# Editing a nanobody against a BlaI/MecI/CopY family regulator

The target was a bacterial transcriptional regulator of the BlaI/MecI/CopY family.

Target sequence: MRKPRVPPRPPSGFSRRERQIMDIVYRLGTATAADIHARMSDPPTYTTVRGLLRILVNKNHLVVRSDGARFVYHPRTPRRHAGTSTLAHVIRTFFDGSAASAMAALLGSADLELSRSELQRISSMIKRARAKAERT

Starting nanobody, numbered sequentially rather than by an antibody scheme: EVQLVESGGGLVQAGGSLRLSCAASGFTVSRGYMTWYRQAPGKEREWVAAIFEDGSTYYADSVKGRFTISRDNSKNTVYLQMNSLKPEDTAVYYCNVIVFLRGGGEKDYWGQGTQVTVSS

Co-folded model of the target and the binder:
Amino acid sequence: MRKPRVPPRPPSGFSRRERQIMDIVYRLGTATAADIHARMSDPPTYTTVRGLLRILVNKNHLVVRSDGARFVYHPRTPRRHAGTSTLAHVIRTFFDGSAASAMAALLGSADLELSRSELQRISSMIKRARAKAERT
Amino acid sequence: EVQLVESGGGLVQAGGSLRLSCAASGFTVSRGYMTWYRQAPGKEREWVAAIFEDGSTYYADSVKGRFTISRDNSKNTVYLQMNSLKPEDTAVYYCNVIVFLRGGGEKDYWGQGTQVTVSS
Repeated sequence: MRKPRVPPRPPSGFSRRERQIMDIVYRLGTATAADIHARMSDPPTYTTVRGLLRILVNKNHLVVRSDGARFVYHPRTPRRHAGTSTLAHVIRTFFDGSAASAMAALLGSADLELSRSELQRISSMIKRARAKAERT
Repeated sequence: EVQLVESGGGLVQAGGSLRLSCAASGFTVSRGYMTWYRQAPGKEREWVAAIFEDGSTYYADSVKGRFTISRDNSKNTVYLQMNSLKPEDTAVYYCNVIVFLRGGGEKDYWGQGTQVTVSS
């Protein structure tokens, strides 16, 4: 008997400001408080940004280290893993859990052009997935 | 000199309530980033709650909905109202303020802690 898949996680518990910060840090890879503050829309005070960073470290979403002159922050969860969790949430919320519907929307988007090599890679990944499913 | 003195800890039955106080001197609580931490025996210090100068508040998931951080600017004091206490809340509770310096540095100031014990 196959165990059920991991149950759906609830939506992120981040406040709006915490989400803004996490998005910026993921884009930059590593960031100082000044880097983050400069990139926030409708930013709070610099002191508030520093306090929120400490909260995110305390919640184990960020890791901090000193480079001697200042604190530098990076995400605890690798970008790839966080990206797949977010994608799963989008598929559940907007595509009724249908990966095919989400892929169709992506491939039909005028703003996204996939290179020939990217299309070949996707095609190969689909072939491998079908072969694996048939072997079971 | 910045000093923080916690009080209001004690022994309480599970389901009970306590209110912790952190009296500050040498700085103004309405201008600080004030936090509560706790440390249970054999465990690392854990962040509990924070209040910012603009009055916004943040909580650890383990205490959200049960604990409330607040301040009284006239008494230069920060509070932690703890309701629906559980044995897992047993710890020494520490008040902390962080003073953010120009140039990116910061100074932490800590109280000596107050013991909270929740019996089952």

Every structure and binding effect described here was computed, not measured.

## The three binding loops

Mutant 1 combined F52P in the binder's CDR2 with L101G in CDR3 and was predicted to lose affinity. Neither it nor the starting design could be placed reliably on the target, so contacts could not explain the loss. Proline restricts a backbone and glycine loosens it, so either edit might have disturbed its loop.

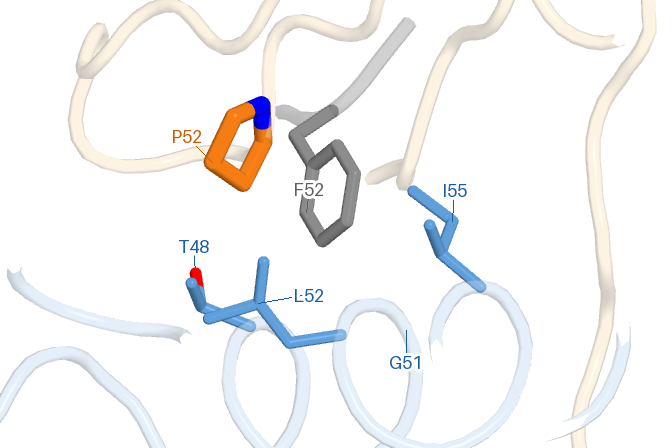
F52P near target Thr48, Gly51, Leu52 and Ile55, with the old side chain gray, the new one orange and target residues blue. These views use one predicted model apiece and draw its polar contacts as dashes; a bond that most other predictions lack is treated as absent in the text.

Mutant 2 put G105F into the starting design, and its modelled engagement with the target faded. A large ring replaced a flexible CDR3 glycine, but where the binder sat remained uncertain.

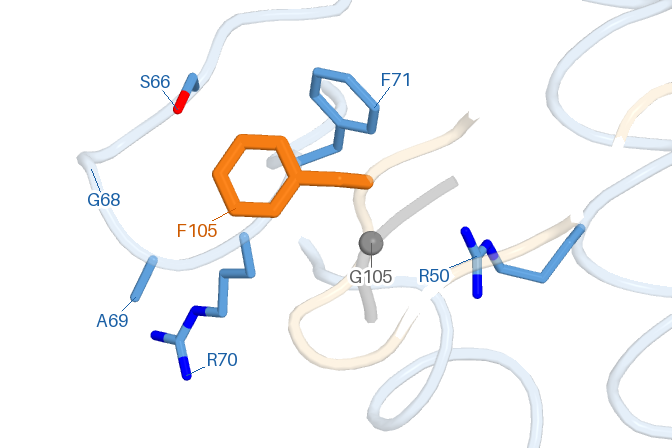
G105F with target Arg50, Ala69, Arg70 and Phe71.

Relative to the start, mutant 3, Y58L with I98D, seemed to disfavor complex formation in the prediction. CDR2 lost an aromatic ring, and the base of CDR3 traded a hydrophobic side chain for a charged one. Their effects could not be separated.

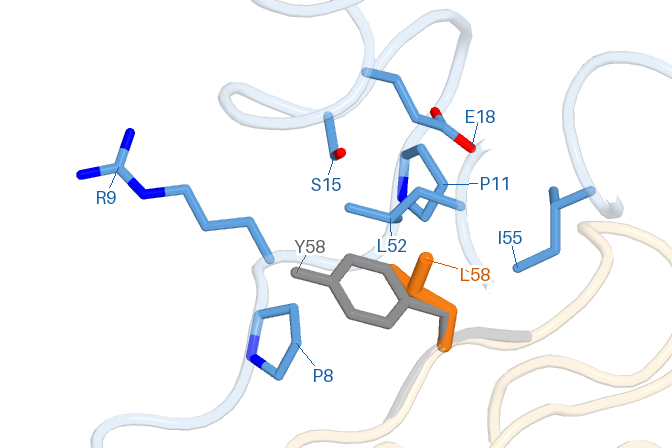
Y58L near target Ser15, Glu18, Leu52 and Ile55, with the old binder laid onto the new pose.

Mutant 4 paired Y33E with Y58L and was computed to bind more weakly than the start. Tyrosines in CDR1 and CDR2 were removed together, possibly costing packing surface, though no trustworthy arrangement emerged to show it.

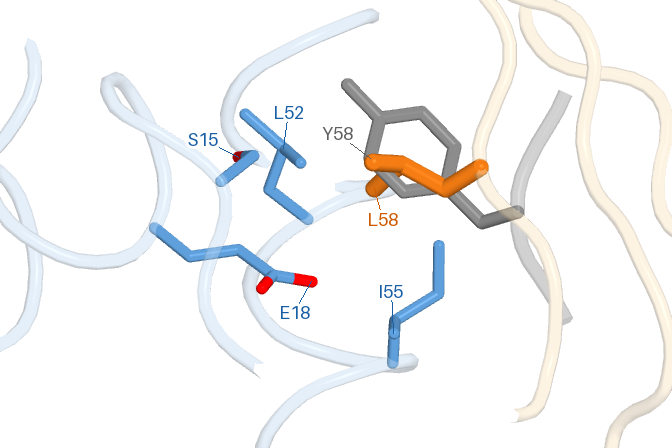
Y58L with target Ser15, Glu18, Leu52 and Ile55.

Mutant 5 carried E106Y alone, and its predicted engagement weakened. The edit removed a negative charge from CDR3, which might have mattered against so arginine-rich a target, but the placement was too doubtful to identify a partner.

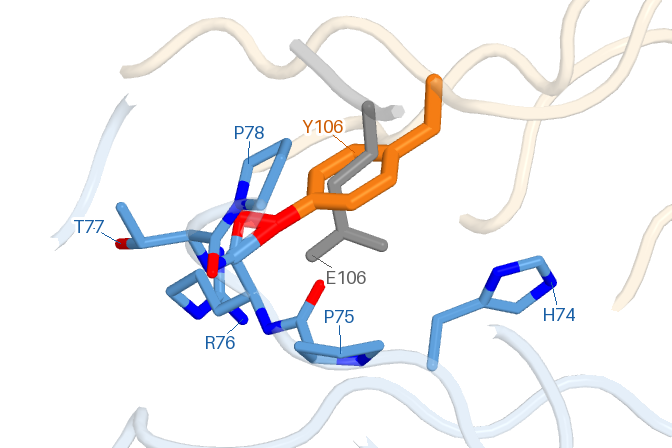
E106Y near target His74 through Pro78, with the old binder superimposed on the new pose.

In mutant 6, Y58N and L101D were predicted to disfavor complex formation relative to the start. Both introduced polar side chains less suited to hydrophobic packing, and the binder again found no clear site.

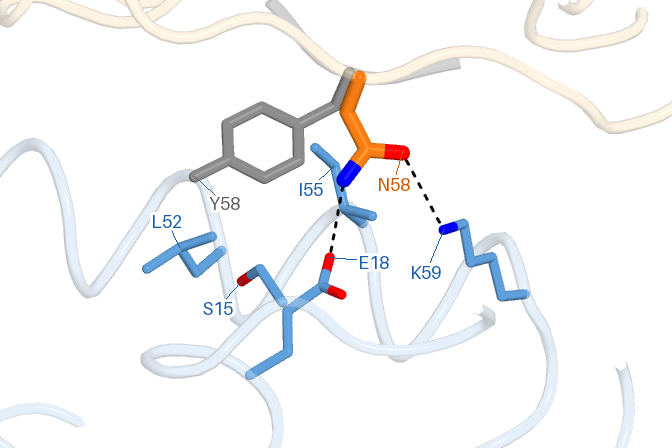
Y58N with target Ser15, Glu18, Leu52, Ile55 and Lys59.

Mutant 7, Y58F with G105T, was expected to lose affinity. Binder position 58 kept its ring and lost only a hydroxyl, while position 105 became less flexible. The uncertain model did not reveal which mattered.

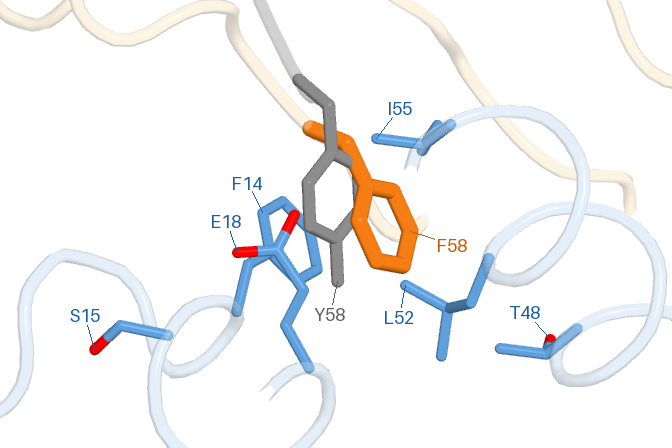
Y58F with target Phe14, Ser15, Glu18, Leu52 and Ile55.

## The aromatic residues of CDR2 and the neighbouring loops

Mutant 8 combined Y59V with L101I, and its computed engagement fell below that of the start. Both edits added branching next to the backbone, in CDR2 and CDR3 respectively. No dependable contacts were available to account for the result.

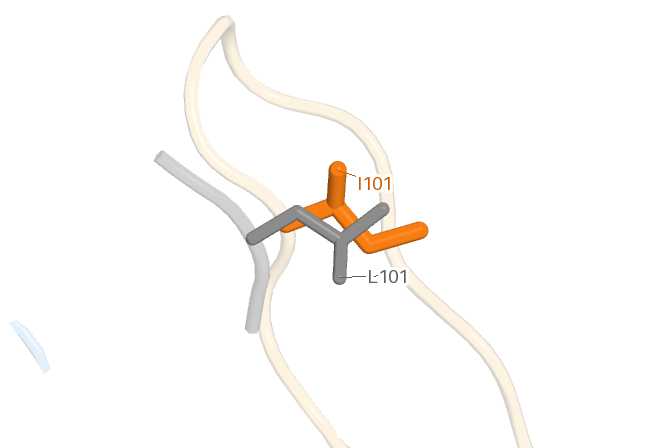
L101I, with no target residue close enough to be drawn.

Mutant 9, Y33H with F52Y, appeared to make the modelled complex less favorable. Both binder positions stayed aromatic but became more polar, and the binder's location stayed unresolved.

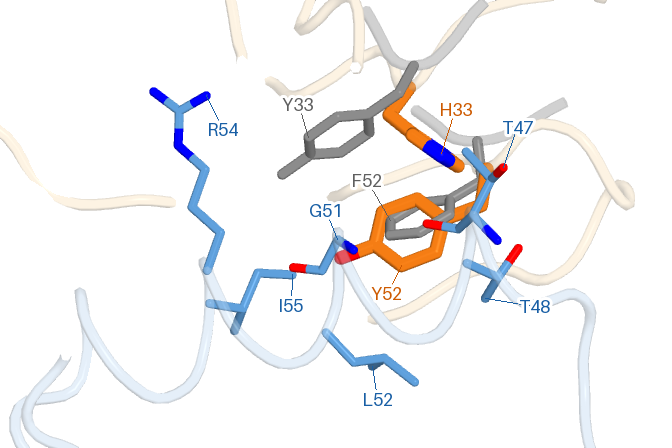
F52Y and Y33H with target Thr47, Thr48, Gly51, Leu52, Arg54 and Ile55.

Mutant 10, Y58G alone, was predicted to lose affinity. This suggested that binder Tyr58 contributed something, whether packing or loop stability, although the structure was too unsure to say which. The starting nanobody was still the best design so far.

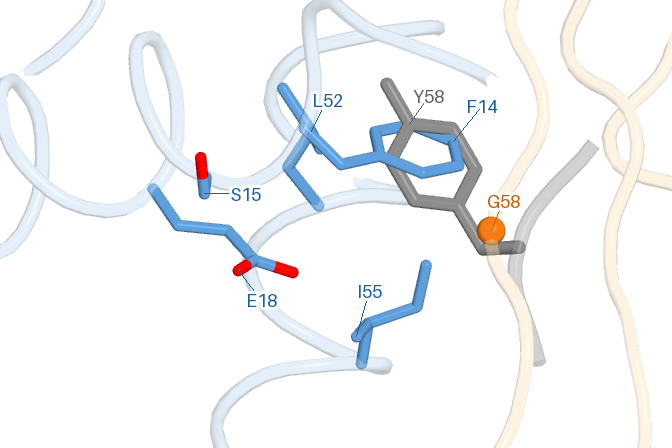
Y58G with target Phe14, Ser15, Glu18, Leu52 and Ile55.

Mutant 11 carried I98V, and its predicted engagement intensified greatly. The binder now took a credible position, with Val98 at the base of CDR3 resting against Arg54 on a target helix. Valine is one carbon smaller than isoleucine and may have let the loop settle beside the arginine, but this contact hardly explained so large a gain. I98V was carried forward.

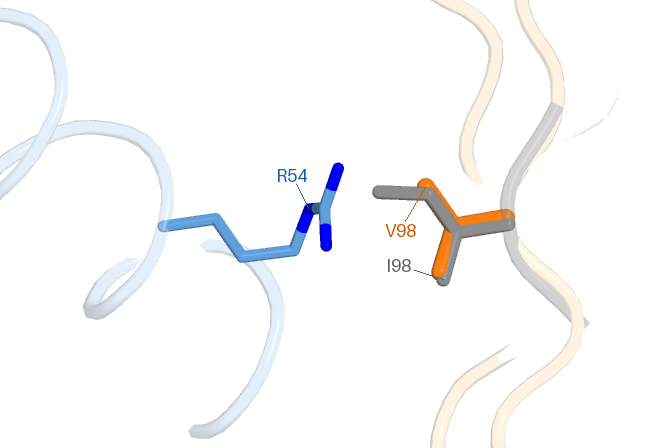
I98V with target Arg54.

## The loops facing the target helix

Relative to the I98V design, mutant 12, F52L with G103D, was predicted to favor complex formation. Binder Phe52 had lain against target Thr48, Gly51, Leu52 and Ile55, and the leucine kept all but Thr48. In CDR3, Asp103 only grazed target Ala69, as the glycine had.

Elsewhere, binder Ala50 reached target Ile55, and binder Glu53 gained a hydrogen bond to target Thr45. Binder Tyr33 gave up its hydrogen bond to the backbone of target Gly51 and began to pack against Arg54. The smaller leucine may have let CDR2 sit closer, though neither edit was tested alone. Both were kept.

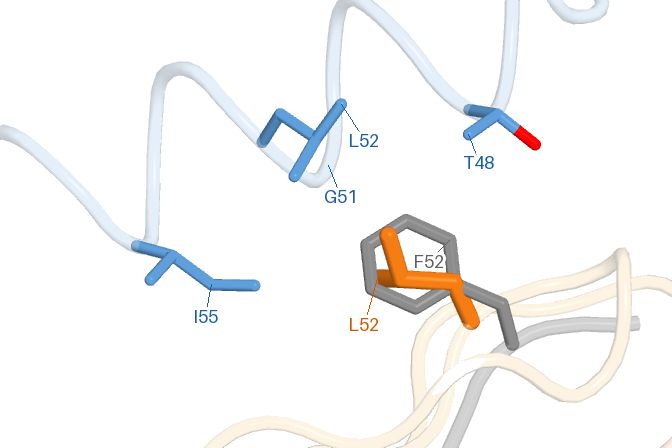
F52L with target Thr48, Gly51, Leu52 and Ile55.

Mutant 13, Y33N with V98L, was expected to keep roughly the affinity of the best design so far. Binder Tyr33 had covered target Gly51, Arg54 and Ile55, whereas asparagine hydrogen-bonded to the backbone of target Thr47. Binder Leu98 met target Arg54 as valine had, and binder Tyr37 gained a hydrogen bond to that arginine.

However, binder Phe100 came away from target Gly51 and Arg54, and the backbone of binder Leu101 lost its hydrogen bond to target Arg50. The gains and losses plausibly cancelled, and neither edit was kept.

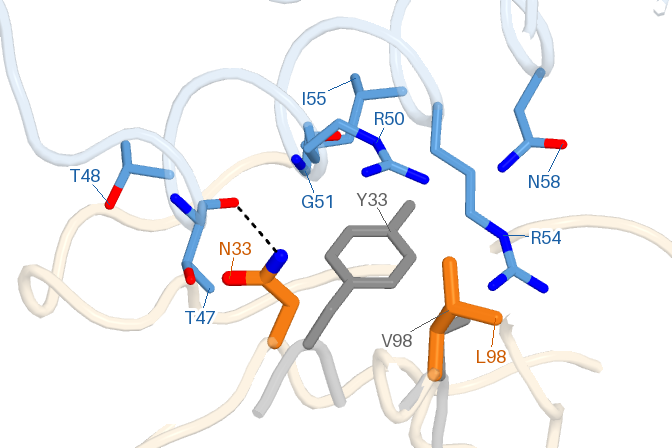
Y33N and V98L with target Thr47, Arg50, Gly51, Arg54 and Ile55.

Mutant 14 combined Y33F with G105F, and its modelled engagement strengthened. Binder Phe33 retained the tyrosine's packing against target Gly51, Arg54 and Ile55. Tyr33 had already lost its hydrogen bond to the target, so the hydroxyl was probably dispensable. Binder Phe105, like the glycine, bonded to target Arg50 through its backbone.

Nearby, the backbone of binder Arg102 gained a hydrogen bond to target Arg50 as that of binder Gly104 lost one. Binder Asp103 now packed against target Tyr46 and hydrogen-bonded to it. A reshaped CDR3 may explain the gain, but the credit belonged to the pair, since G105F alone had set the starting design back. Both edits were carried forward.

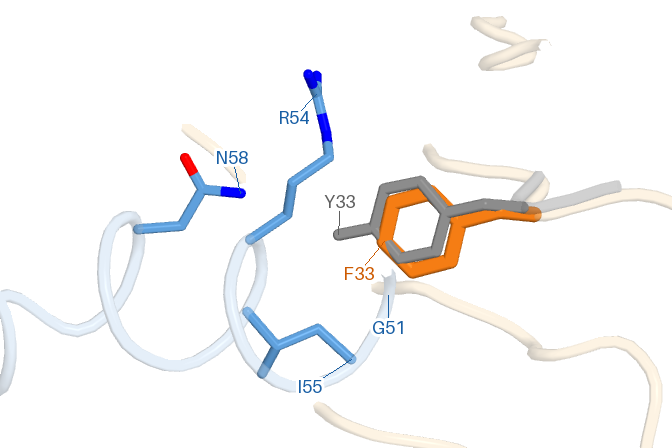
Y33F with target Gly51, Arg54, Ile55 and Asn58.

Against the best design so far, mutant 15, F33I with D103S, was computed to disfavor complex formation. Isoleucine touched only target Gly51, where the ring had also reached Arg54 and Ile55. Binder Asp103 had held target Tyr46 and formed a salt bridge with target Arg50, while the short, neutral serine merely brushed Ala69.

Binder Phe105 gained packing against target Ala69, but binder Phe100 left target Arg54, and the backbone of binder Arg102 released target Arg50. The missing ring, the missing charge or both could have caused the decline. The edits were dropped.

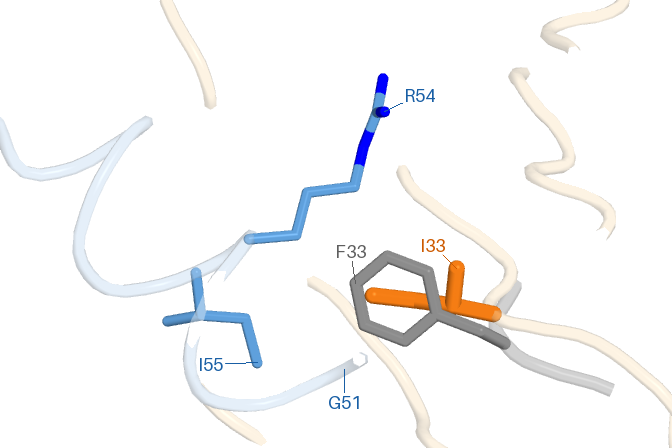
F33I with target Gly51, Arg54 and Ile55.

Mutant 16 carried L52Q with G104L, and its predicted engagement faded sharply. In the best design so far, binder Leu52 lay against target Thr48, Leu52 and Ile55. Glutamine kept only Thr48, perhaps because its polar amide suited the hydrophobic patch poorly.

Binder Leu104 pressed against target Ala69, Arg70 and Phe71, which glycine had only skimmed. Yet binder Asp103 lost its packing with target Tyr46 and its salt bridge to target Arg50, and the backbone of binder Phe105 also let go of that arginine. The added bulk may have displaced CDR3, though the two edits were not separated. Neither was kept.

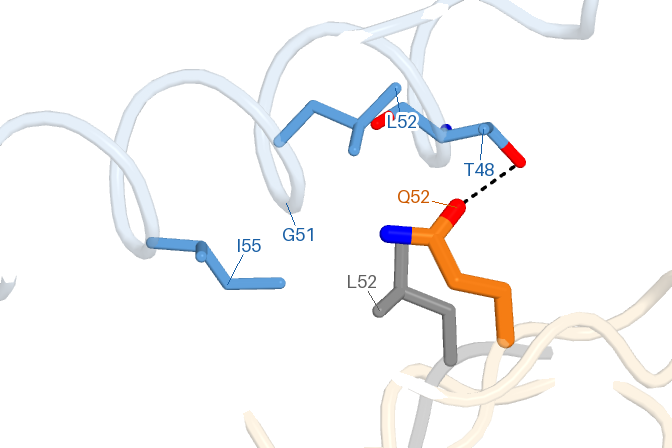
L52Q with target Thr48, Gly51, Leu52 and Ile55.

## The whole interface

The overall best was mutant 14, carrying Y33F, F52L, I98V, G103D and G105F. It was predicted to bind far better than the start, with moderate confidence in the modelled interface.

Final sequence: EVQLVESGGGLVQAGGSLRLSCAASGFTVSRGFMTWYRQAPGKEREWVAAILEDGSTYYADSVKGRFTISRDNSKNTVYLQMNSLKPEDTAVYYCNVVVFLRDGFEKDYWGQGTQVTVSS

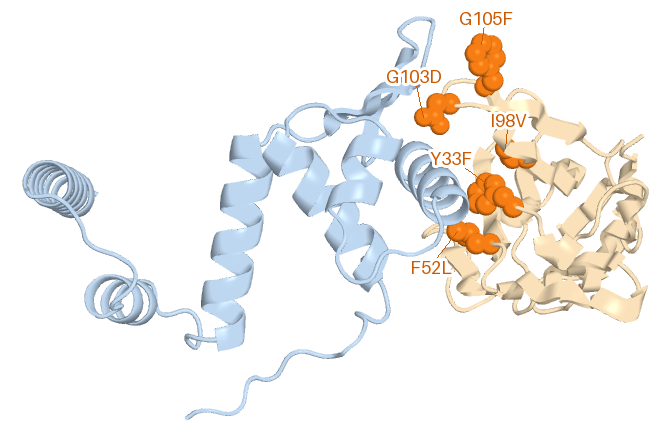
The final complex, with the target pale blue, the binder pale orange and side chains that differ from the start as orange spheres.

The predictions favored a hydrophobic cover over the target helix at Gly51, Leu52 and Ile55. The binder supplied it with an aromatic ring at 33 and leucine at 52, supported by Trp47, Ala50, Tyr58 and Phe100, while Glu53 bonded to target Thr45. Valine at binder position 98, beside target Arg54, gave the only gain traced to a single edit. Leucine was tolerated there alongside Y33N, so size alone did not appear to be the rule.

The predictions also favored acidic side chains and available backbone around the target's arginines. Binder Asp103 paired with target Arg50, Asp108 with Arg54, and Glu106 with both, while the binder backbone at 101, 102 and 105 bonded to Arg50.

The single edits to avoid were Y58G and E106Y, both judged only in the starting design. Paired edits argued more tentatively against a polar side chain at binder position 52, isoleucine at 33, losing the acid at 103 and bulk at 104. Overall, the predictions favored keeping the helix covered and CDR3 closely fitted around target Arg50.